# Mutating a nanobody against a Kribbella anti-sigma factor antagonist

The target was an anti-sigma factor antagonist from Kribbella, possibly a single domain of the full protein. The modelled binding site consisted mostly of loops, with adjoining strand and helix, and mixed acidic side chains with nonpolar ones.

Target sequence: MTEYAVADAGTTNGVHAVRLCGEVDLTNATDVREAISRIASPDAAVIVIDLTETAYLDSSGIAMLFHLAERLTQRRQTLRIVVPPNSPLRAALDLTTLPQTIPIQPTLE

Starting nanobody: QVQLVESGGGLVQAGGSLRLSCGASGTIGRILIWGWYRQASGKQRELVASIAEGGATLYADSVKGRFTISRDNAKNTVYLQMNSLKPEDTAVYYCKARISYGRGSVKYWGQGTQVTVSS

Computed backbone of the complex, before any changes:
């Protein structure tokens, strides 16, 4: 049963955005990572994961983001994430070290 | 175990409104998130709206401004008010609850309710 979707949200000035929708947990985190990796352009300097429509992200999803950041760094690419300030995810992310490691911005702009 | 039951679906003309309800019964732990998903014929199930324990809401772009999710914690019930309905809103609508019992979370789905929007 599909609980997530990943969509190409476009490339502008070397920044490629990928939108993650739905819910991420232990049961699908690996599938989500692979789906993002398949879409993300190897030619972009920055990959942005847009979590604006992500309803739920647990420790497995957060670990997935750290692994993506590490892999992108090895490829000389940078990971950023979009999390709106009123998102239910914001409090959960702030309890981790993720904001010190992966830049968070409130919008794609 | 928990059972979710949707109600309020039906046939409506474009521009009309419907209100969906979903009630949870059984051994109900702490409901972390309510969600409404929909699945049109031949398409993948997609998130329509969700509401978190603290009241924060999230909407798919395709329904933003037209649909409103709300919850009644005392009744363990979630609602979806659907206004300005379009034929492309035609789908089976499922409610989903993510519930904590202390160790992780368990996901429950309703059986779905058909919404048909005629032109």
């Amino acid at each position: 049963m599909t609980e997530y979707a990943v969509a190409d949200a476009g490339t502008t000035n070397g920044v490629h955005a990928v939108r993650l929708c739905g819910e991420v947990d232990l049961t699908n985190a690996t599938d989500v990572r692979e789906a993002i990796s398949r879409i993300a352009s190897p030619d972009a300097a920055v990959i942005v994961i847009d979590l604006t429509e992500t309803a739920y992200l647990d420790s497995s999803g957060i670990a997935m983001l750290f692994h993506l950041a590490e892999r992108l760094t090895q490829r000389r690419q940078t990971l950023r994430i979009v999390v709106p300030p009123n998102s239910p995810l914001r409090a959960a992310l702030d309890l981790t070290t993720l904001p010190q490691t992966i830049p968070i911005q409130p919008t794609l702009e | 175990q928990v059972q979710l039951v949707e109600s309020g679906g039906g046939l409506v003309q474009a521009g009309g409104s419907l209100r969906l309800s979903c009630g949870a019964s059984g051994t109900i732990g702490r409901i972390l998130i309510w969600g409404w998903y929909r699945q049109a014929s031949g398409k993948q199930r997609e998130l329509v709206a969700s509401i978190a324990e603290g009241g924060a809401t999230l909407y798919a772009d395709s329904v933003k401004g037209r649909f409103t999710i709300s919850r009644d914690n005392a009744k363990n019930t979630v609602y979806l008010q659907m206004n300005s309905l379009k034929p492309e809103d035609t789908a089976v609508y499922y409610c989903k609850a993510r519930i904590s019992y202390g160790r992780g979370s368990v996901k429950y789905w309703g059986q779905g309710t058909q919404v048909t929007v005629s032109s």

All structures and outcomes here came from computation, and none was measured in the lab. Each design was made from, and compared with, the current lead, initially the starting nanobody. Residues are numbered sequentially along each chain, not by an antibody scheme.

## Design 1: tyrosine 59 to arginine

The binder's Tyr59, in CDR2, only grazed target Glu53. With arginine there, the design ranked lower. Arg59 found no lasting partner, and the nanobody shifted, gaining some contacts but losing others, including binder Ile33 against target Tyr56. The tyrosine may have helped position its neighbors.

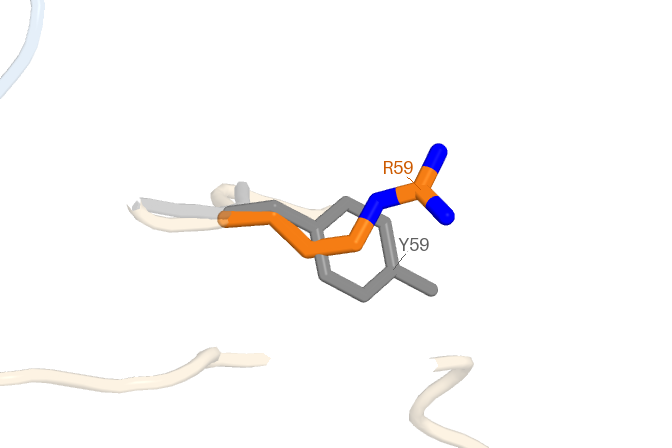
Tyrosine 59 to arginine, with the old binder laid onto the new pose; old side chains are gray, new ones orange and target residues blue, though none is near enough to appear here. Each close-up shows one of several predicted models, with close polar atoms joined by dashes; only those that persist from model to model count as bonds in the text.

## Design 2: leucine 58 to arginine

Leu58, also in CDR2, rested against target Glu53 and Ala55. Arginine was predicted to be very harmful, and the nanobody could not be placed reliably. In this setting, a long charged side chain may have fitted poorly beside Ala55.

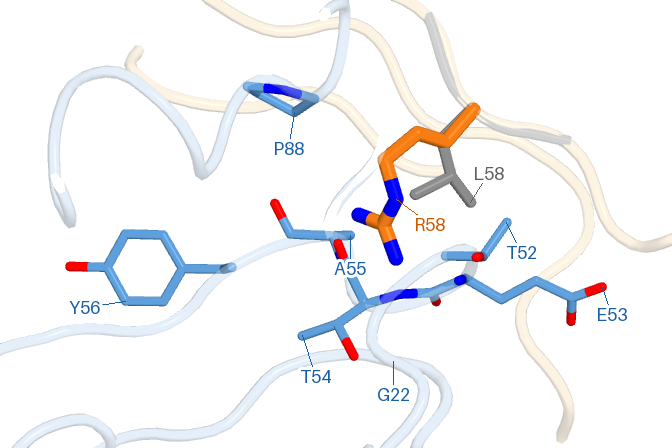
Leucine 58 to arginine, overlaid on the earlier pose near target Glu53 and Ala55.

## Design 3: lysine 96 to arginine

Lys96 in CDR3 formed salt bridges with target Glu3 and Glu23. The swap was predicted to be harmless but no improvement, so the current lead stayed. Arg96 made the same bridges, suggesting that either positive side chain could serve.

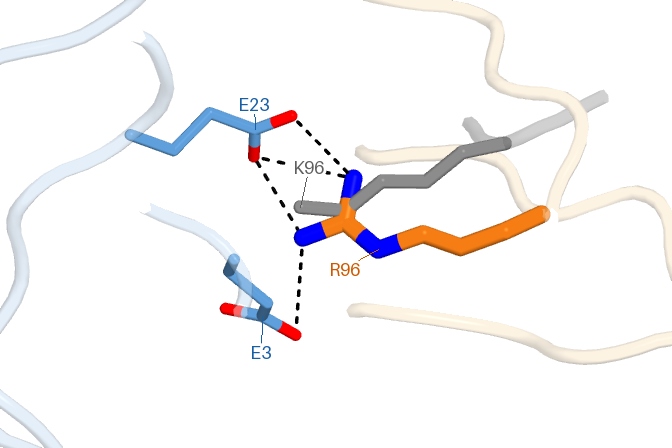
Lysine 96 to arginine, with target Glu3 and Glu23.

## Design 4: lysine 96 to glutamine

Here the same lysine, partner to target Glu3 and Glu23, became neutral glutamine. The design ranked far lower and had no dependable pose. Glutamine can hydrogen-bond but cannot form a salt bridge, so, taken with the arginine result, charge was probably what mattered.

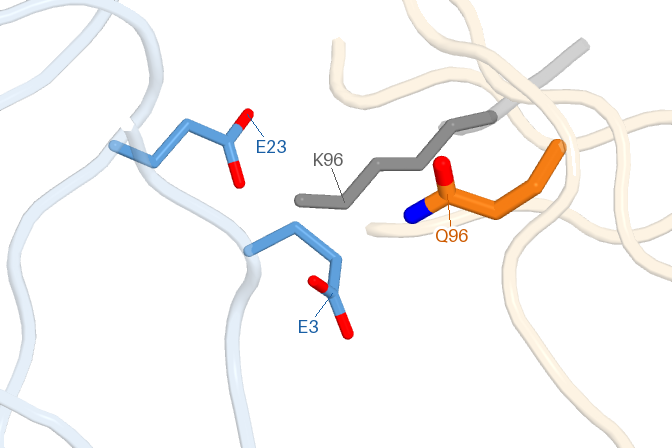
Lysine 96 to glutamine, beside target Glu3 and Glu23.

## Design 5: arginine 98 to tryptophan

Arg98 in CDR3 made salt bridges with target Glu23 and Asp25 and lay against Asp25 and Tyr56. By the model, the tryptophan variant was much less likely to bind, and its placement was uncertain. A large ring could in principle lie against tyrosine, but it offers the acids no countercharge.

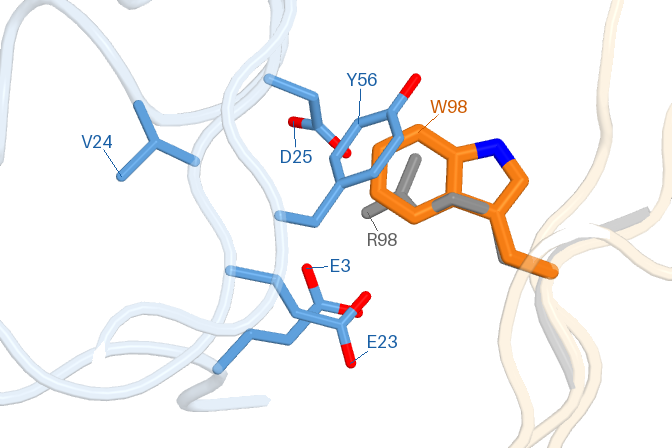
Arginine 98 to tryptophan, overlaid on the earlier pose near target Glu23, Asp25 and Tyr56.

## Design 6: serine 50 to arginine, arginine 98 to tyrosine

Ser50 in CDR2 brushed target Ala55, while binder Arg98 engaged target Glu23, Asp25 and Tyr56. Together the mutations ranked far lower, with no trustworthy pose. Net charge was unchanged, so the location of the charge may have mattered, although crowding by Arg50 was also possible.

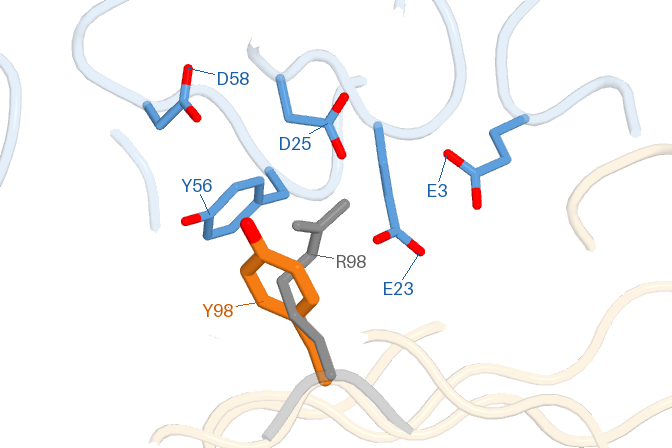
Arginine 98 to tyrosine, overlaid on the earlier pose near target Glu23, Asp25 and Tyr56.

## Design 7: tyrosine 59 to serine, arginine 98 to glutamine

This design shortened binder Tyr59, at the fringe of target Glu53, and neutralized binder Arg98, which paired with target Glu23 and Asp25. The combination was predicted to be very harmful, and no clear binding mode emerged. Lost salt bridges were a plausible cause, but neither mutation was tested alone.

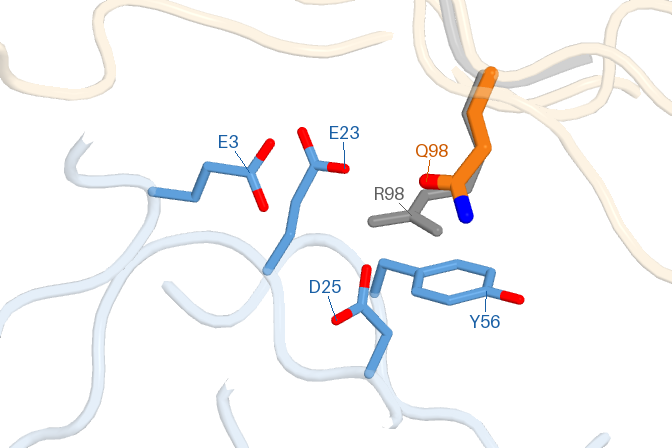
Arginine 98 to glutamine, overlaid on the earlier pose near target Glu23, Asp25 and Tyr56.

## Design 8: arginine 98 to valine

Small, branched valine replaced the arginine that reached target Glu23, Asp25 and Tyr56. It ranked lower, again without a reliable pose. The missing charge and reach probably hurt, though the contacts did not explain why the drop was milder than with tryptophan.

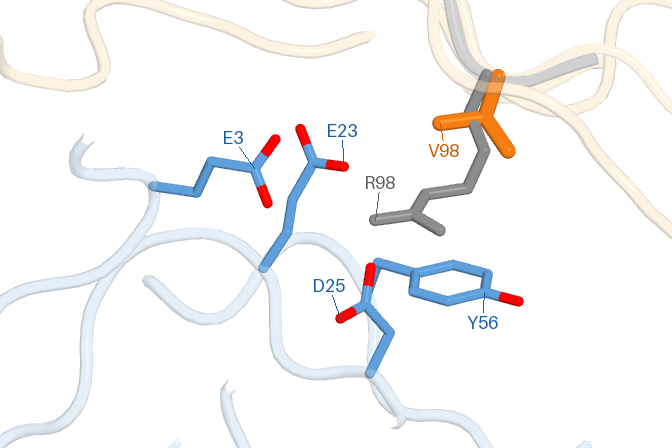
Arginine 98 to valine, overlaid on the earlier pose near target Glu23, Asp25 and Tyr56.

## Design 9: arginine 98 to asparagine

Asparagine put a short polar group where binder Arg98 had bridged target Glu23 and Asp25. The model judged this design far less likely to bind and could not settle its position. Polarity alone apparently could not replace a long, positive side chain.

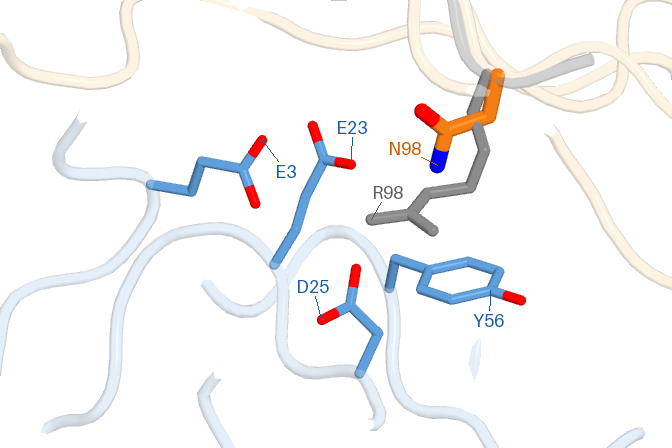
Arginine 98 to asparagine, overlaid on the earlier pose near target Glu23, Asp25 and Tyr56.

## Design 10: lysine 107 to methionine

Lys107 in CDR3 leaned on target Glu3, formed salt bridges with Glu3 and Asp25, and hydrogen-bonded to Thr27. Methionine was predicted to be harmful and left the pose in doubt. It is similar to lysine in size, which pointed to the charged amino group as the useful part.

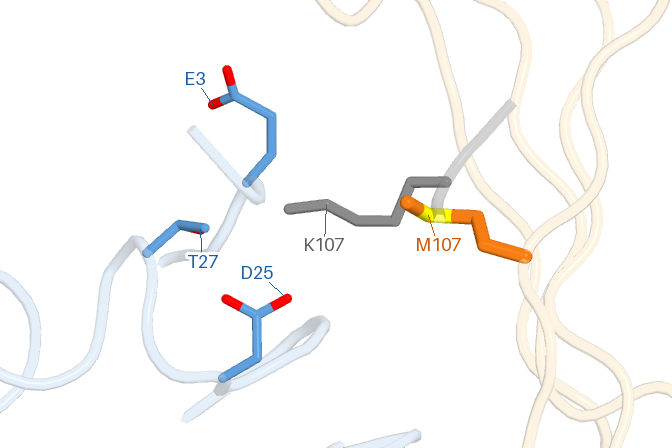
Lysine 107 to methionine, with target Glu3, Asp25 and Thr27.

## Design 11: arginine 103 to isoleucine, serine 105 to glycine

In CDR3, Arg103 had no consistent target partner, and Ser105 only skimmed target Tyr56. The pair ranked higher and became the current lead.

Ile103 now sat against target Leu95, a natural hydrophobic match, while Gly105 still met Tyr56 only lightly. The pose shifted, bringing binder Arg30 onto target Pro88 and binder Ala56 onto target Glu53, at the cost of some packing by binder Ile33, Leu58 and Lys107. The nonpolar contact may have helped, as may glycine's backbone freedom, but their effects could not be separated.

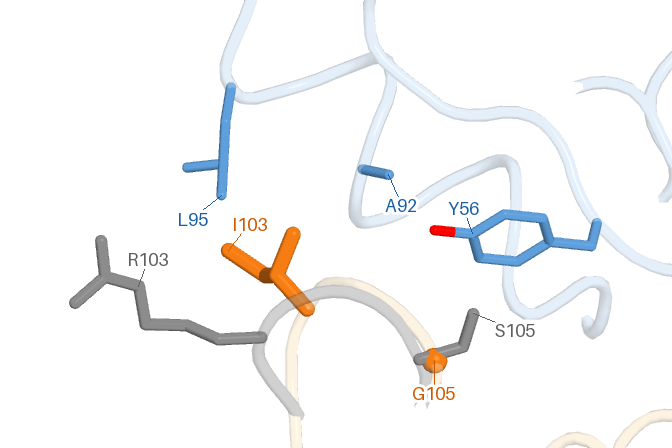
Arginine 103 to isoleucine and serine 105 to glycine, with the old binder laid onto the new pose near target Tyr56, Ala92 and Leu95.

## Design 12: arginine 98 to tyrosine

In the new lead, binder Arg98 still bridged target Glu23 and Asp25 and touched Tyr56. Tyrosine, this time as a single mutation, ranked far lower and gave no credible pose. The need for charge here had apparently survived the shift.

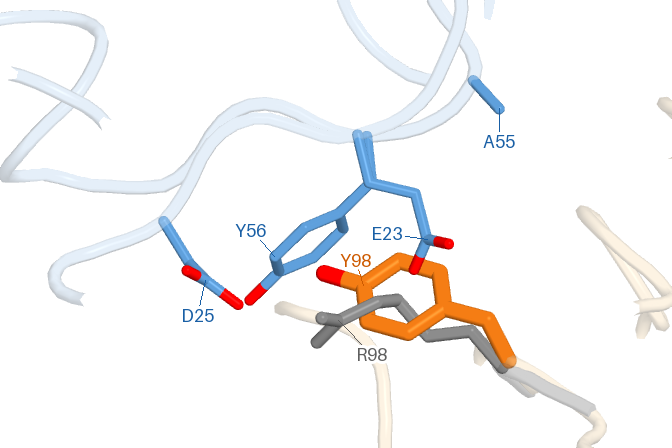
Arginine 98 to tyrosine, overlaid on the earlier pose near target Glu23, Asp25, Ala55 and Tyr56.

## Design 13: arginine 30 to methionine, arginine 98 to histidine

Arg30 in CDR1 lay against target Pro88, and binder Arg98 held target Glu23, Asp25 and Tyr56. Replacing both was predicted to be very harmful, leaving the complex poorly defined. Histidine is shorter than arginine and mostly uncharged at neutral pH, which fitted the earlier pattern, though Met30 may have contributed.

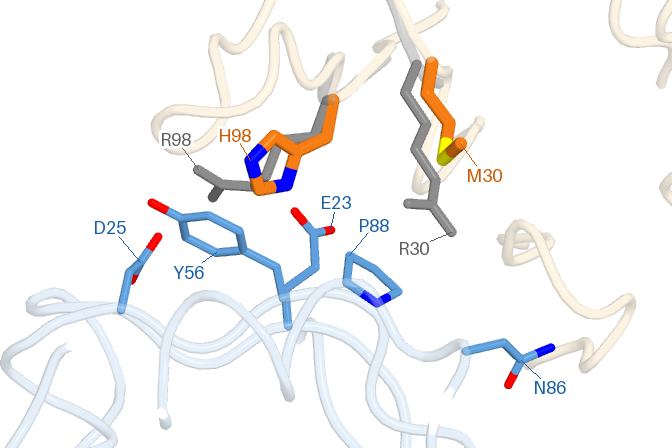
Arginine 30 to methionine and arginine 98 to histidine, overlaid on the earlier pose near target Glu23, Asp25, Tyr56 and Pro88.

## Design 14: alanine 52 to isoleucine

Ala52 in CDR2 made only glancing contact with target Ala55. Isoleucine was predicted to be helpful and was carried forward. It nestled against target Glu53 and Ala55, and binder Ile103 also reached target Ala91. The extra carbons probably filled space that alanine had left open.

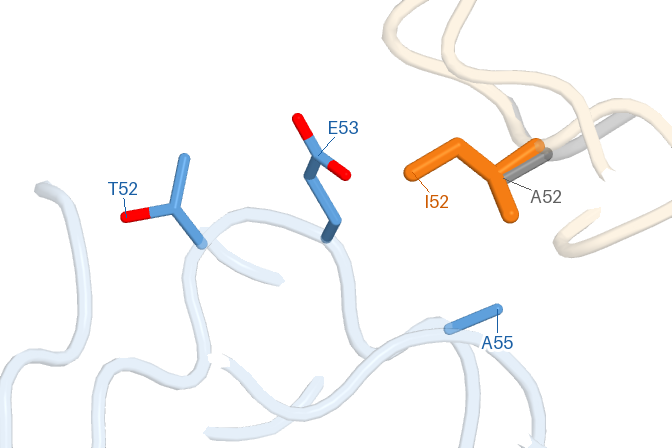
Alanine 52 to isoleucine, with target Thr52, Glu53 and Ala55.

## Design 15: isoleucine 52 to phenylalanine

That isoleucine, seated on target Glu53 and Ala55, was next changed to phenylalanine. The design ranked far lower. The ring lay on target Cys21 and Gly22 instead. Despite some new contacts elsewhere, binder Arg98 lost its salt bridge to target Asp25, and binder Arg30 left target Pro88. Phenylalanine was probably too large or too flat for the space that suited isoleucine.

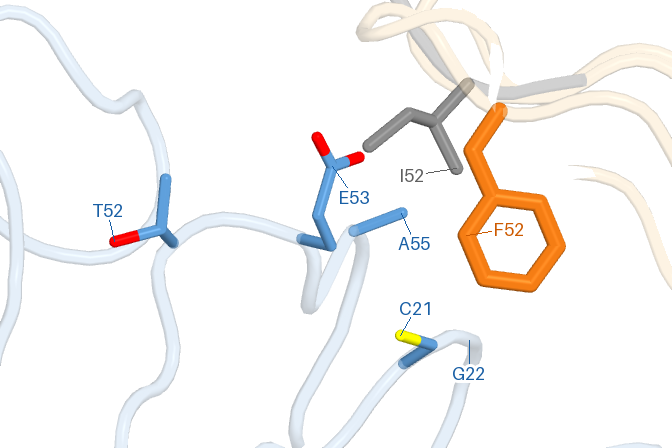
Isoleucine 52 to phenylalanine, with target Cys21, Gly22, Glu53 and Ala55.

## Design 16: leucine 32 to proline, isoleucine 103 to valine

Leu32 in CDR1 contacted target Tyr56 and Pro88, while binder Ile103 contacted target Ala91 and Leu95. By the model, the double mutant was less likely to bind. It docked differently, with Pro32 lacking a stable contact and Val103 against target Leu26. Both mutations trimmed nonpolar side chains, and proline also restricts the backbone, so either could have been responsible.

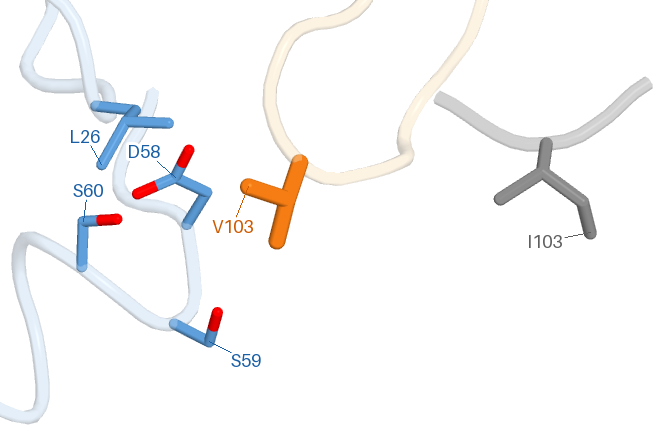
Isoleucine 103 to valine, with the old binder laid onto the new pose near target Leu26, Asp58, Ser59 and Ser60.

## Design 17: leucine 58 to arginine

In the current lead, binder Leu58 rested on target Ala5. Mutating it to arginine gave a design that ranked higher and took over as the current lead.

Arg58 lay against target Cys21. Hydrogen bonds appeared from the binder's Gly105 backbone to target Tyr56 and from binder Lys107 to target Thr2, while binder Ile103 lost target Ala91. The same mutation had ranked far lower in design 2, when this position faced target Glu53 and Ala55. The intervening mutations had changed its surroundings, probably making room for arginine. No salt bridge from Arg58 was seen, so charge pairing was not an evident explanation.

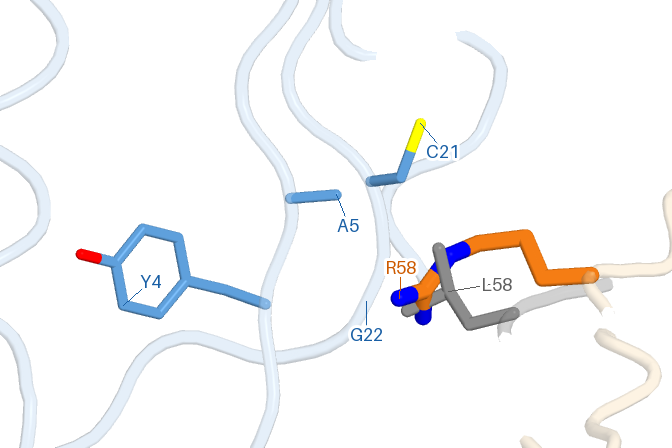
Leucine 58 to arginine, with target Tyr4, Ala5, Cys21 and Gly22.

## Design 18: arginine 30 to tyrosine, isoleucine 103 to proline

Binder Arg30 and Ile103 touched target Pro88 and Leu95, respectively. Changing both was predicted to be very harmful, and no convincing pose remained. Proline may have distorted CDR3, or tyrosine may have fitted poorly at Pro88.

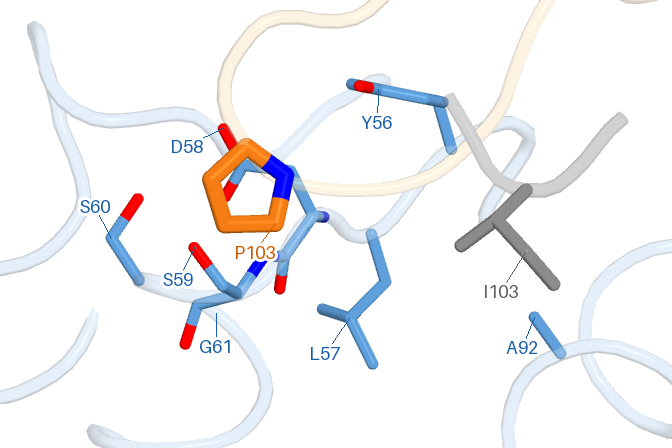
Isoleucine 103 to proline, overlaid on the earlier pose near target Tyr56 through Gly61 and Ala92.

## The best design

Design 17 was the best overall and ranked far higher than the start. It carried alanine 52 to isoleucine, leucine 58 to arginine, arginine 103 to isoleucine and serine 105 to glycine.

Final nanobody: QVQLVESGGGLVQAGGSLRLSCGASGTIGRILIWGWYRQASGKQRELVASIIEGGATRYADSVKGRFTISRDNAKNTVYLQMNSLKPEDTAVYYCKARISYGIGGVKYWGQGTQVTVSS

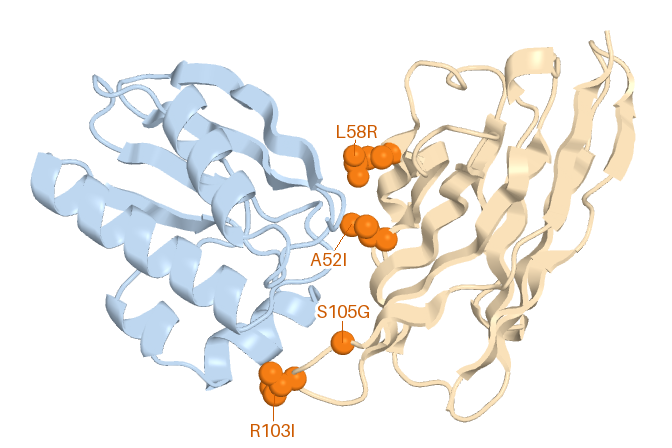
The final complex, with the target pale blue, the binder pale orange and the side chains that differ from the start as orange spheres.

## What this target wants from a binder

The predictions favored positive CDR3 side chains facing the target's acidic loops. Binder Arg98, against target Glu23, Asp25 and Tyr56, was the clearest case, as every design that replaced it ranked lower. Binder position 96 accepted lysine or arginine but not glutamine, and lysine was preferred to methionine at 107 in the starting design.

Around those charges, the predictions favored well-fitted aliphatic groups. At binder position 52, beside target Glu53 and Ala55, isoleucine outranked both alanine and phenylalanine. Binder Ile103 on target Leu95 was favored together with Gly105. The best design also kept binder Arg30 and Leu32 against target Pro88, though neither was tested alone. Arginine at binder position 58 was favored only after the other mutations were in place, so a rejected mutation can deserve another try once the pose has moved.

The predictions argued against neutralizing binder positions 96, 98 and 107, putting phenylalanine at 52 or arginine at 59, and, less certainly, introducing proline at 32 or 103.